The starting design is a 64-residue minibinder, made of a leading loop and two helices, that lies against the bacterial cadmium-induced protein CadI.

Target sequence: MSRIQLALNVDDLDQAIAFYSTLFNTPPAKVKEGYANFAVSEPPLKLVLLENPGKGGTLNHLGVEVESSETVHAEIARLTGEGMFTEEEIGTTCCFATQDKVWVTGPGGEKWEVYTVLADSDTFGSSPEHREPAERDSHTAAGCC

Starting design: NLKYKGGIDMEKGFKEVIDFLESFFEENRDYFLKKDKASAKYFYAAMSILKQLKEIYEIFFILQ

Predicted starting complex, target first:
Amino acid sequence: MSRIQLALNVDDLDQAIAFYSTLFNTPPAKVKEGYANFAVSEPPLKLVLLENPGKGGTLNHLGVEVESSETVHAEIARLTGEGMFTEEEIGTTCCFATQDKVWVTGPGGEKWEVYTVLADSDTFGSSPEHREPAERDSHTAAGCC
Amino acid sequence: NLKYKGGIDMEKGFKEVIDFLESFFEENRDYFLKKDKASAKYFYAAMSILKQLKEIYEIFFILQ
Repeated sequence: MSRIQLALNVDDLDQAIAFYSTLFNTPPAKVKEGYANFAVSEPPLKLVLLENPGKGGTLNHLGVEVESSETVHAEIARLTGEGMFTEEEIGTTCCFATQDKVWVTGPGGEKWEVYTVLADSDTFGSSPEHREPAERDSHTAAGCC
Repeated sequence: NLKYKGGIDMEKGFKEVIDFLESFFEENRDYFLKKDKASAKYFYAAMSILKQLKEIYEIFFILQ
């Protein structure tokens, strides 16, 4: 499922969670040290809260979750044609099953994260098999990388 | 307006979030500002975020 991501800096995570839980009438989907997110369905939104005291009220970054690496690359091409980008982090595996992510800086200085849903397993029945336990090891080194 | 396999429309998605926040803040301002200091603080922070989103929306999707 594709949705816009907003990642916000907040001064106090617990207070921000309480505020945004009220705003969206839903509890956070995940809470970790210094991090929480909300999965909002109307409007479709992934809201990320990052505890950074002193920086509350500012955007950390923006994002869009997309369904495939093909979509990631198409969006990179479009954004490049519309403005500048400064940084790509393209993951690589030997299996064509990759986590692709790109950071793009927009005309206003905002950062965008465009990333694949495959890596985050938004599909049911996507299995843990893409996480190969011990095999991963060795070796990317072999040219599997 | 860009179409992908997977069907995302970034402009529509941004607009929906902006419209939701605008309507919500307009309807609930007094509640958050009167509830306690933390609620007021985070309401003002969220308004600042909304202002930033509207500027990004205009630059990115309208004025290009």

Every structure and every effect on binding described here is computed, not measured.

The binder's first helix lays nonpolar side chains along a stretch of the target that includes Trp112, Pro43, Leu23 and Phe19. Its second helix runs back from the target's Asp11 and Phe19, past Gly57 and Leu59, to Pro107. Each trial makes one mutation in the parent sequence, the best binder design so far.

## Phe60His

The binder's Phe60, in the second helix, rests on the target's Pro107. What happens if it becomes histidine? Predicted affinity is about the same, and Phe60 stays. Histidine keeps the proline contact and adds a hydrogen bond to the target's Glu110, which may only repay the cost of taking polar groups out of water.

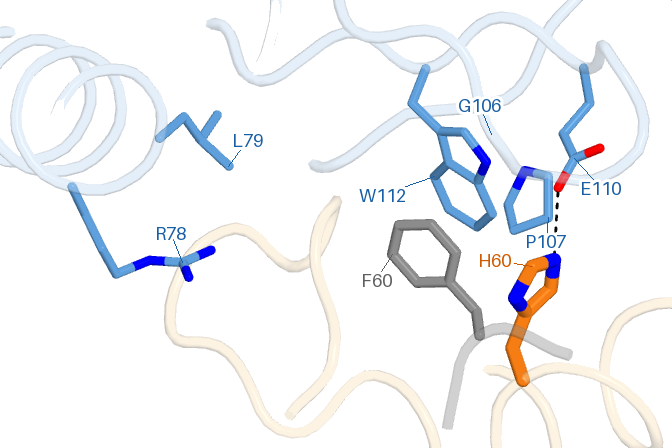
Phe60His near the target's Pro107, Glu110 and Trp112, with the old side chain gray, the new one orange and target residues blue. Only one of the repeated predictions is pictured each time, with dashes for its possible hydrogen bonds; the text counts only contacts that most of the models share.

## Phe43Tyr

Phe43, in the binder's second helix, touches the target's Phe19. Does adding a hydroxyl to make tyrosine matter? The calculation has no real preference, so the parent sequence stands. The ring still meets Phe19, and the hydroxyl finds no partner on the target.

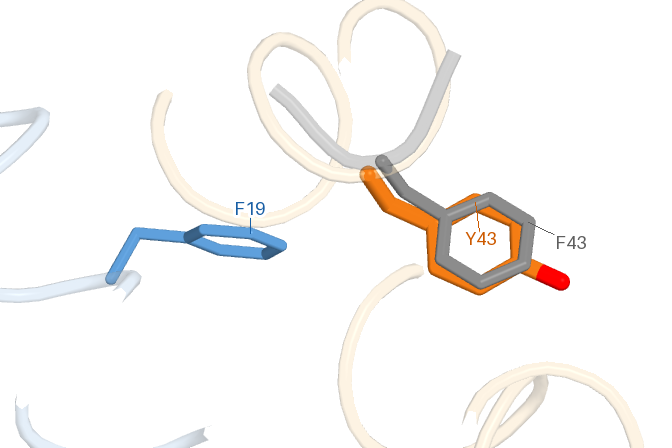
Phe43Tyr beside the target's Phe19.

## Ile49His

In the same helix, the binder's Ile49 sits against the target's Leu8, Gly57, Thr58 and Leu59. How does histidine fare there? By the model, the variant is about as likely to bind, and it is set aside. Histidine keeps those neighbors and hydrogen-bonds to the target's backbone at Asn9, Gly57 and Thr58. Among other shifts, however, the binder's Lys41 loses its salt bridge to the target's Asp11, so gains and losses may cancel.

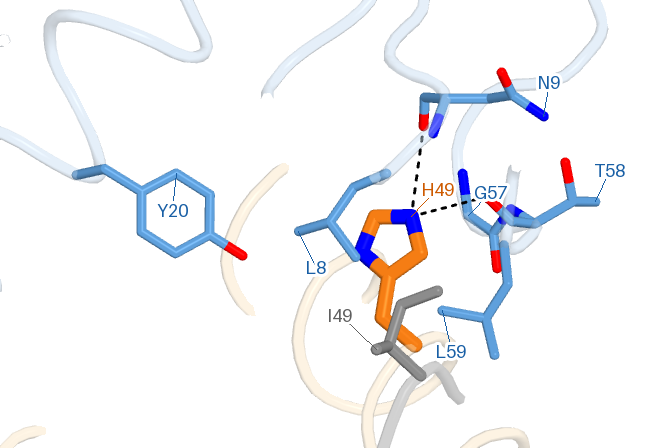
Ile49His among the target's Leu8, Asn9, Gly57, Thr58 and Leu59.

## Phe32Tyr

The binder's Phe32, in the first helix, lies against the target's Phe19 and Thr22. What does tyrosine do here? It is strongly disfavored by the calculation and is dropped. The variant cannot be placed reliably on the target, so there are no new contacts to read. A buried hydroxyl without a partner is one possible cause.

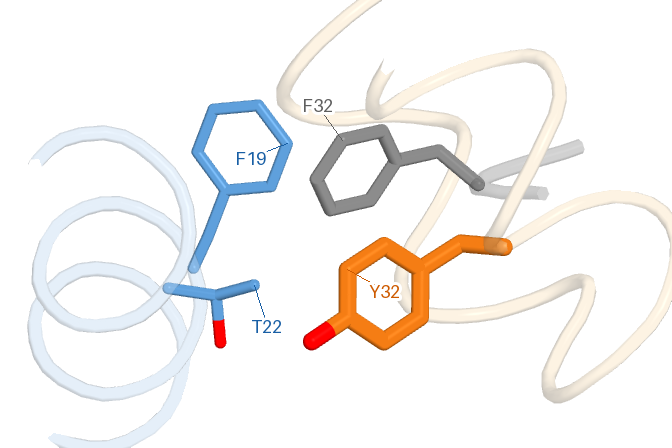
Phe32Tyr, laid onto the parent's pose, beside the target's Phe19 and Thr22.

## Ile59Leu

Ile59, late in the binder's second helix, touches the target's Pro107. What follows from swapping it for its isomer, leucine? Predicted affinity decreases sharply, and Ile59 stays. No trustworthy arrangement of the complex emerges. The position of the side-chain branch may matter, but there are no contacts to confirm it.

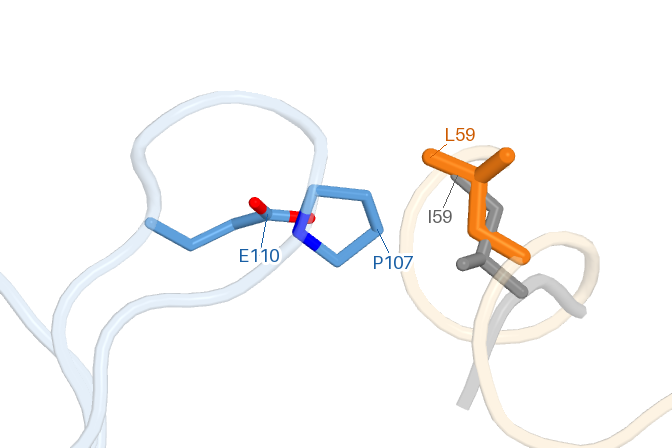
Ile59Leu near the target's Pro107 and Glu110.

## Ala46Val

The binder's small Ala46 meets the target's Phe19 from the second helix. What if it grows to valine? The design is less likely to bind, by the model, so alanine remains. Valine touches the target's Tyr20 instead, while the binder's Phe43 loses the target's Phe19 and its Phe20 and Leu21 lose the target's Leu23. The extra bulk probably nudges the helices out of their fit.

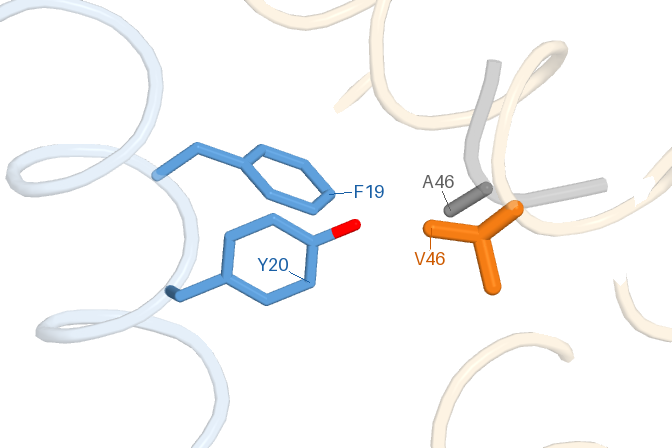
Ala46Val beside the target's Phe19 and Tyr20.

## Phe32Leu

Suppose the binder's Phe32, on the target's Phe19 and Thr22, becomes leucine. Does removing the ring matter? Predicted affinity hardly moves, and the parent sequence stands. Leucine gives up Thr22 but keeps Phe19, which suggests that a nonpolar contact is enough here.

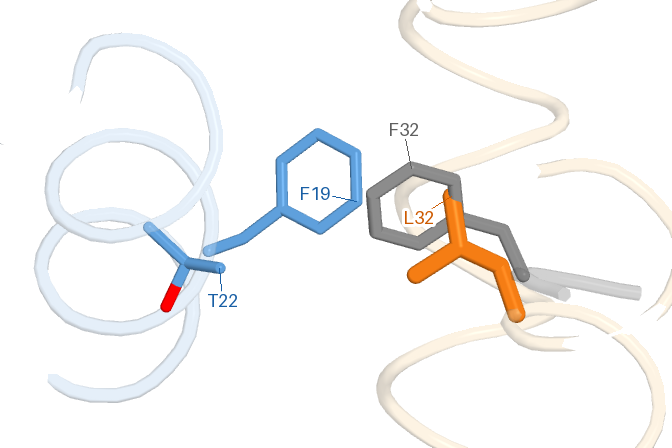
Phe32Leu with the target's Phe19 and Thr22.

## Phe25Leu

Phe25, in the binder's first helix, presses on the target's Leu23. How does leucine compare at this position? It is favored by the calculation, and Phe25Leu joins the parent sequence. Leucine only grazes the target's Phe19 and Leu23, and the binder's Phe43 loses its contact with that Phe19. The contacts do not explain the gain, though a smaller side chain might relieve crowding.

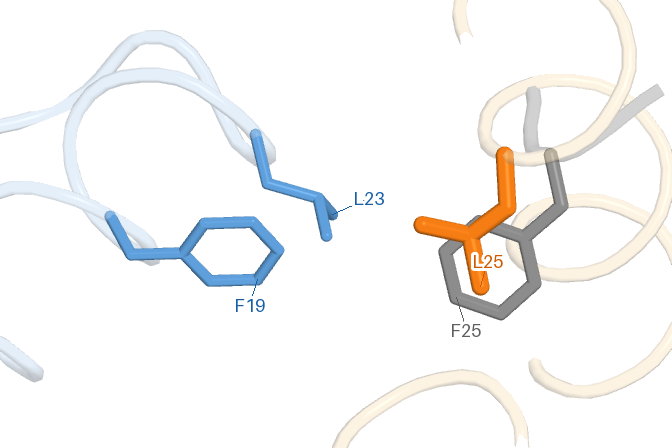
Phe25Leu near the target's Phe19 and Leu23.

## Tyr4Asp

In the binder's loop, Tyr4 leans on the target's Glu75. What does a short, negatively charged aspartate do? The modelled chance of binding is essentially unchanged, and Tyr4 stays. Aspartate makes no lasting contact with the target, so the tyrosine's contact was probably worth little.

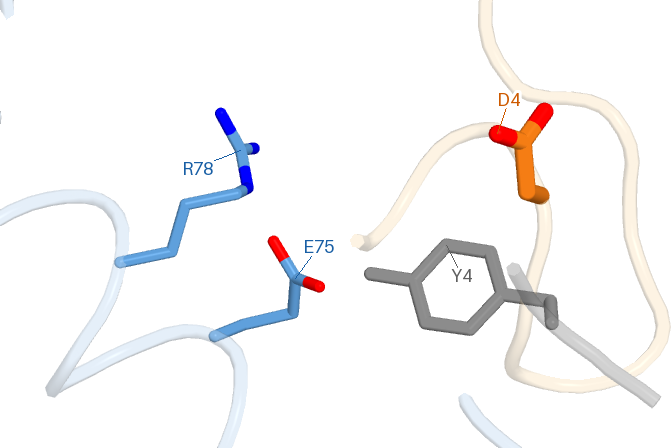
Tyr4Asp near the target's Glu75 and Arg78.

## Phe61Trp

The binder's Phe61, near the end of the second helix, has no consistent contact with the target. What comes of the larger tryptophan? The calculation rates the two about equally, and the mutation is not kept. Tryptophan reaches the target's Trp112, but an added contact need not raise predicted affinity.

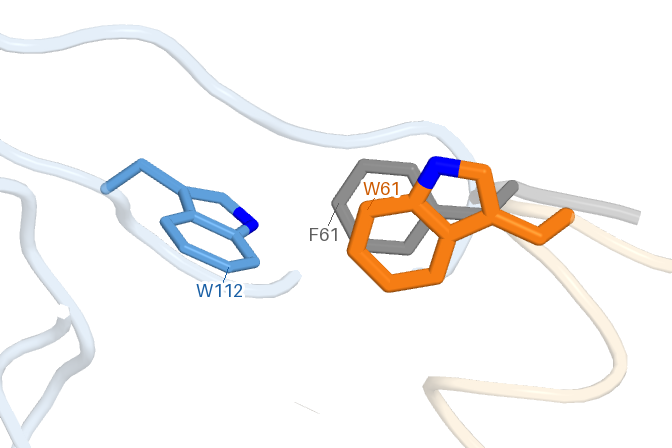
Phe61Trp beside the target's Trp112.

## Phe24Arg

The binder's Phe24, in the first helix, lies on the target's Leu23. What happens when arginine takes its place? Predicted affinity increases, and Phe24Arg is carried forward with Phe25Leu. Arginine still lies against Leu23 and also hydrogen-bonds to its backbone, while other contacts along the helix shift, bringing the binder's Glu16 onto the target's Pro43. This spot probably suits a side chain with a nonpolar stem and a tip that donates hydrogen bonds.

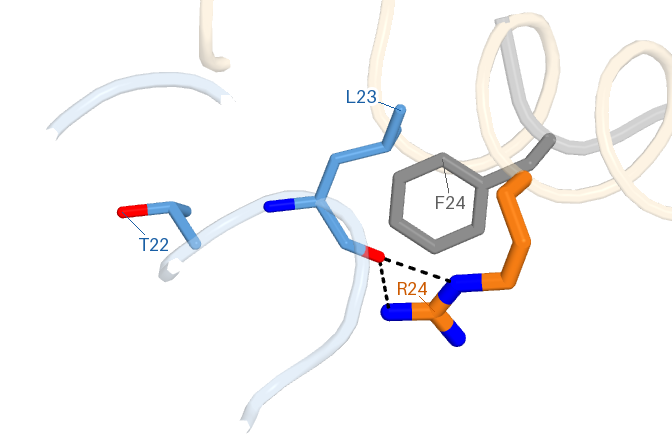
Phe24Arg next to the target's Thr22 and Leu23.

## Phe32Trp

The binder's Phe32 now touches the target's Phe19, Thr22 and Leu23. How does the site respond to tryptophan? The design is about as likely to bind, by the model, and Phe32 stays. Tryptophan keeps the same partners. Since both larger and smaller residues are tolerated, size alone is unlikely to explain the tyrosine result.

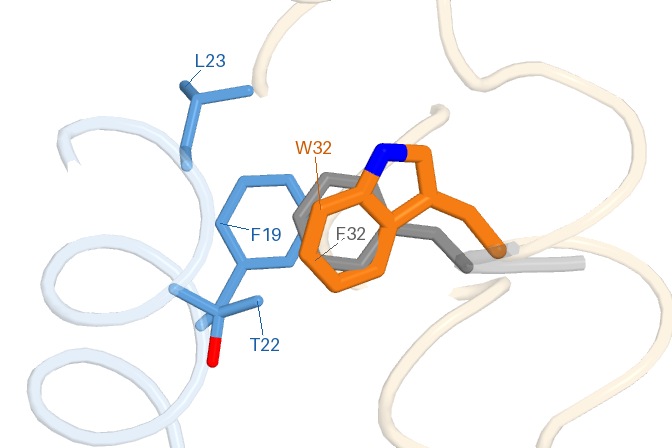
Phe32Trp with the target's Phe19, Thr22 and Leu23.

## Glu58Lys

Glu58, in the binder's second helix, has no regular partner on the target. Does reversing its charge with lysine make a difference? Predicted affinity holds about level, and the parent sequence stands. Lysine finds no partner either, which probably explains why the charge matters so little.

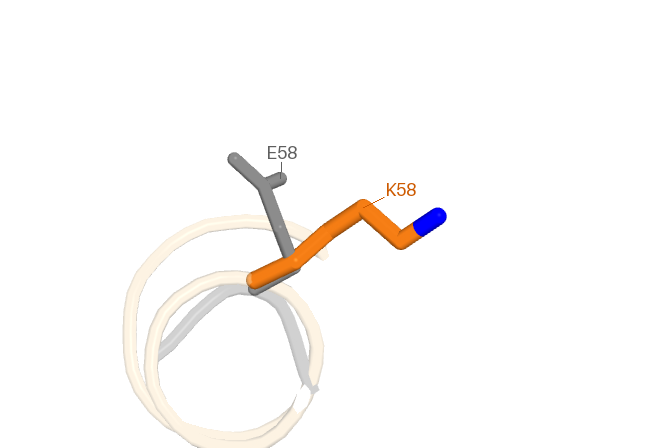
Glu58Lys, with no target residue close enough to draw.

## Tyr4Asn

The binder's Tyr4 now only brushes the target's Arg78. What if this loop residue becomes asparagine? The mutation is neither favored nor disfavored by the calculation, and is left behind. Like aspartate, asparagine has no lasting hold on the target, again suggesting that this side chain contributes little.

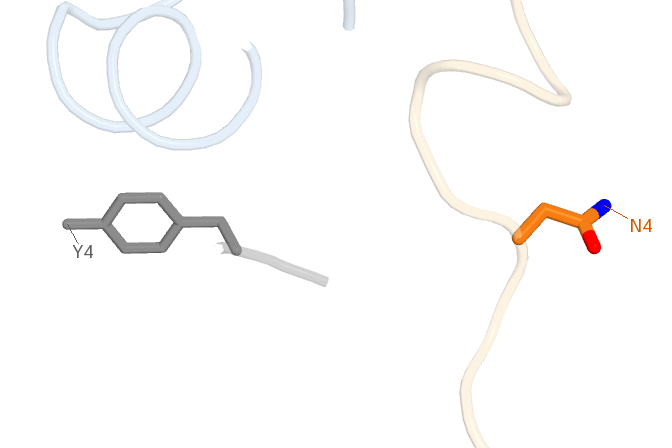
Tyr4Asn, with the parent laid onto the variant's pose and no target residue close enough to draw.

## Lys5Leu

Next along the binder's loop, Lys5 makes no stable contact with the target. What does leucine do there? The design is more likely to bind, by the model, and Lys5Leu enters the parent sequence. Leucine settles against the target's Val64, Trp112 and Val114. The backbone of the binder's Asn1, Tyr4 and Gly6 also gains hydrogen bonds to the target's Glu82, Arg78 and Ser2, respectively. A nonpolar anchor appears to hold the loop where those bonds can form.

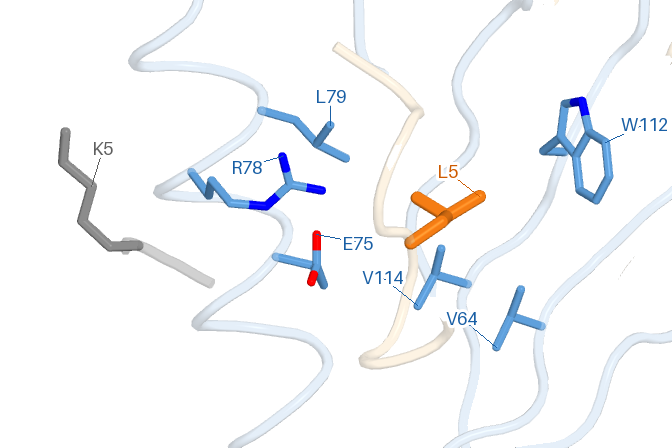
Lys5Leu near the target's Val64, Trp112 and Val114, with the parent laid onto the variant's pose.

## Leu5Glu

With the binder's Leu5 against the target's Val64, Trp112 and Val114, what is the effect of glutamate? Predicted affinity decreases, so leucine is retained. Glutamate makes no lasting target contact, and the backbone hydrogen bonds from the binder's Asn1 and Tyr4 disappear. As both lysine and glutamate trail leucine, this patch seems to prefer a nonpolar side chain to either charge.

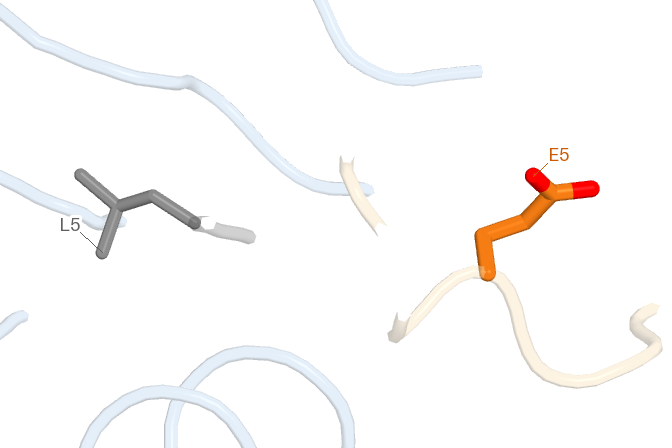
Leu5Glu, with the parent laid onto the variant's pose and no target residue close enough to draw.

## Tyr42Arg

Tyr42, in the binder's second helix, touches the target's Gln15, Ala16 and Phe19 and hydrogen-bonds to the target's backbone at Asp12. How does arginine compare? The calculation finds little difference, and Tyr42 stays. Arginine loses the hydrogen bond and Ala16 but keeps Gln15 and Phe19, so its long stem may stand in for the ring.

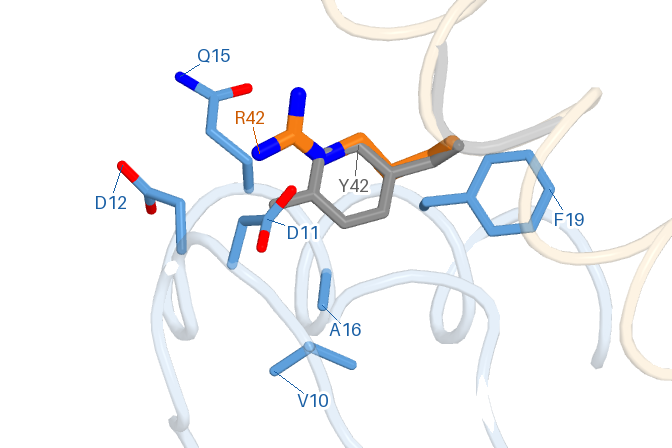
Tyr42Arg among the target's Asp12, Gln15, Ala16 and Phe19.

## What CadI wants from a binder

The best design of the series carries Lys5Leu, Phe24Arg and Phe25Leu. The calculation strongly favors it over the start and places it on the target with confidence.

Final design: NLKYLGGIDMEKGFKEVIDFLESRLEENRDYFLKKDKASAKYFYAAMSILKQLKEIYEIFFILQ

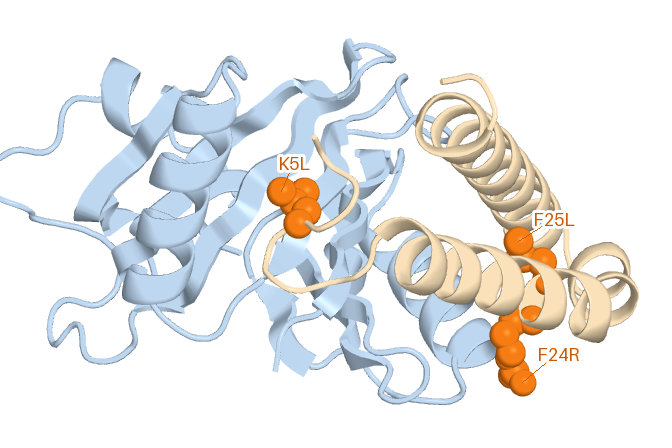
The whole final complex, with the target pale blue, the binder pale orange and the side chains that differ from the start as orange spheres.

The predictions favor a long nonpolar face supported by hydrogen bonds. The binder's Met10, Phe14, Val17 and Phe20 cover the target's Trp112, Ile4, Leu45 and Pro43, although no trial tests them. The binder's Phe32, Tyr42, Phe43 and Ala46 surround the target's Phe19, its Ile49 and Leu53 meet the target's Leu59, and its Ile59 and Phe60 cover the target's Pro107.

On that framework, the model prefers a nonpolar anchor such as leucine at binder position 5. It also prefers arginine at 24, where one side chain can both lie on the target's Leu23 and bond to its backbone, and leucine over phenylalanine at 25. Position 32 accepts phenylalanine, leucine or tryptophan, while 46 is best left small and 59 as isoleucine.

The predictions argue against a charge at binder position 5, valine at 46 and, most strongly, tyrosine at 32 or leucine at 59. Extra hydrogen bonds or contacts at 49, 60 and 61 bring no clear predicted gain, so a new interaction should be weighed against what it may cost to form.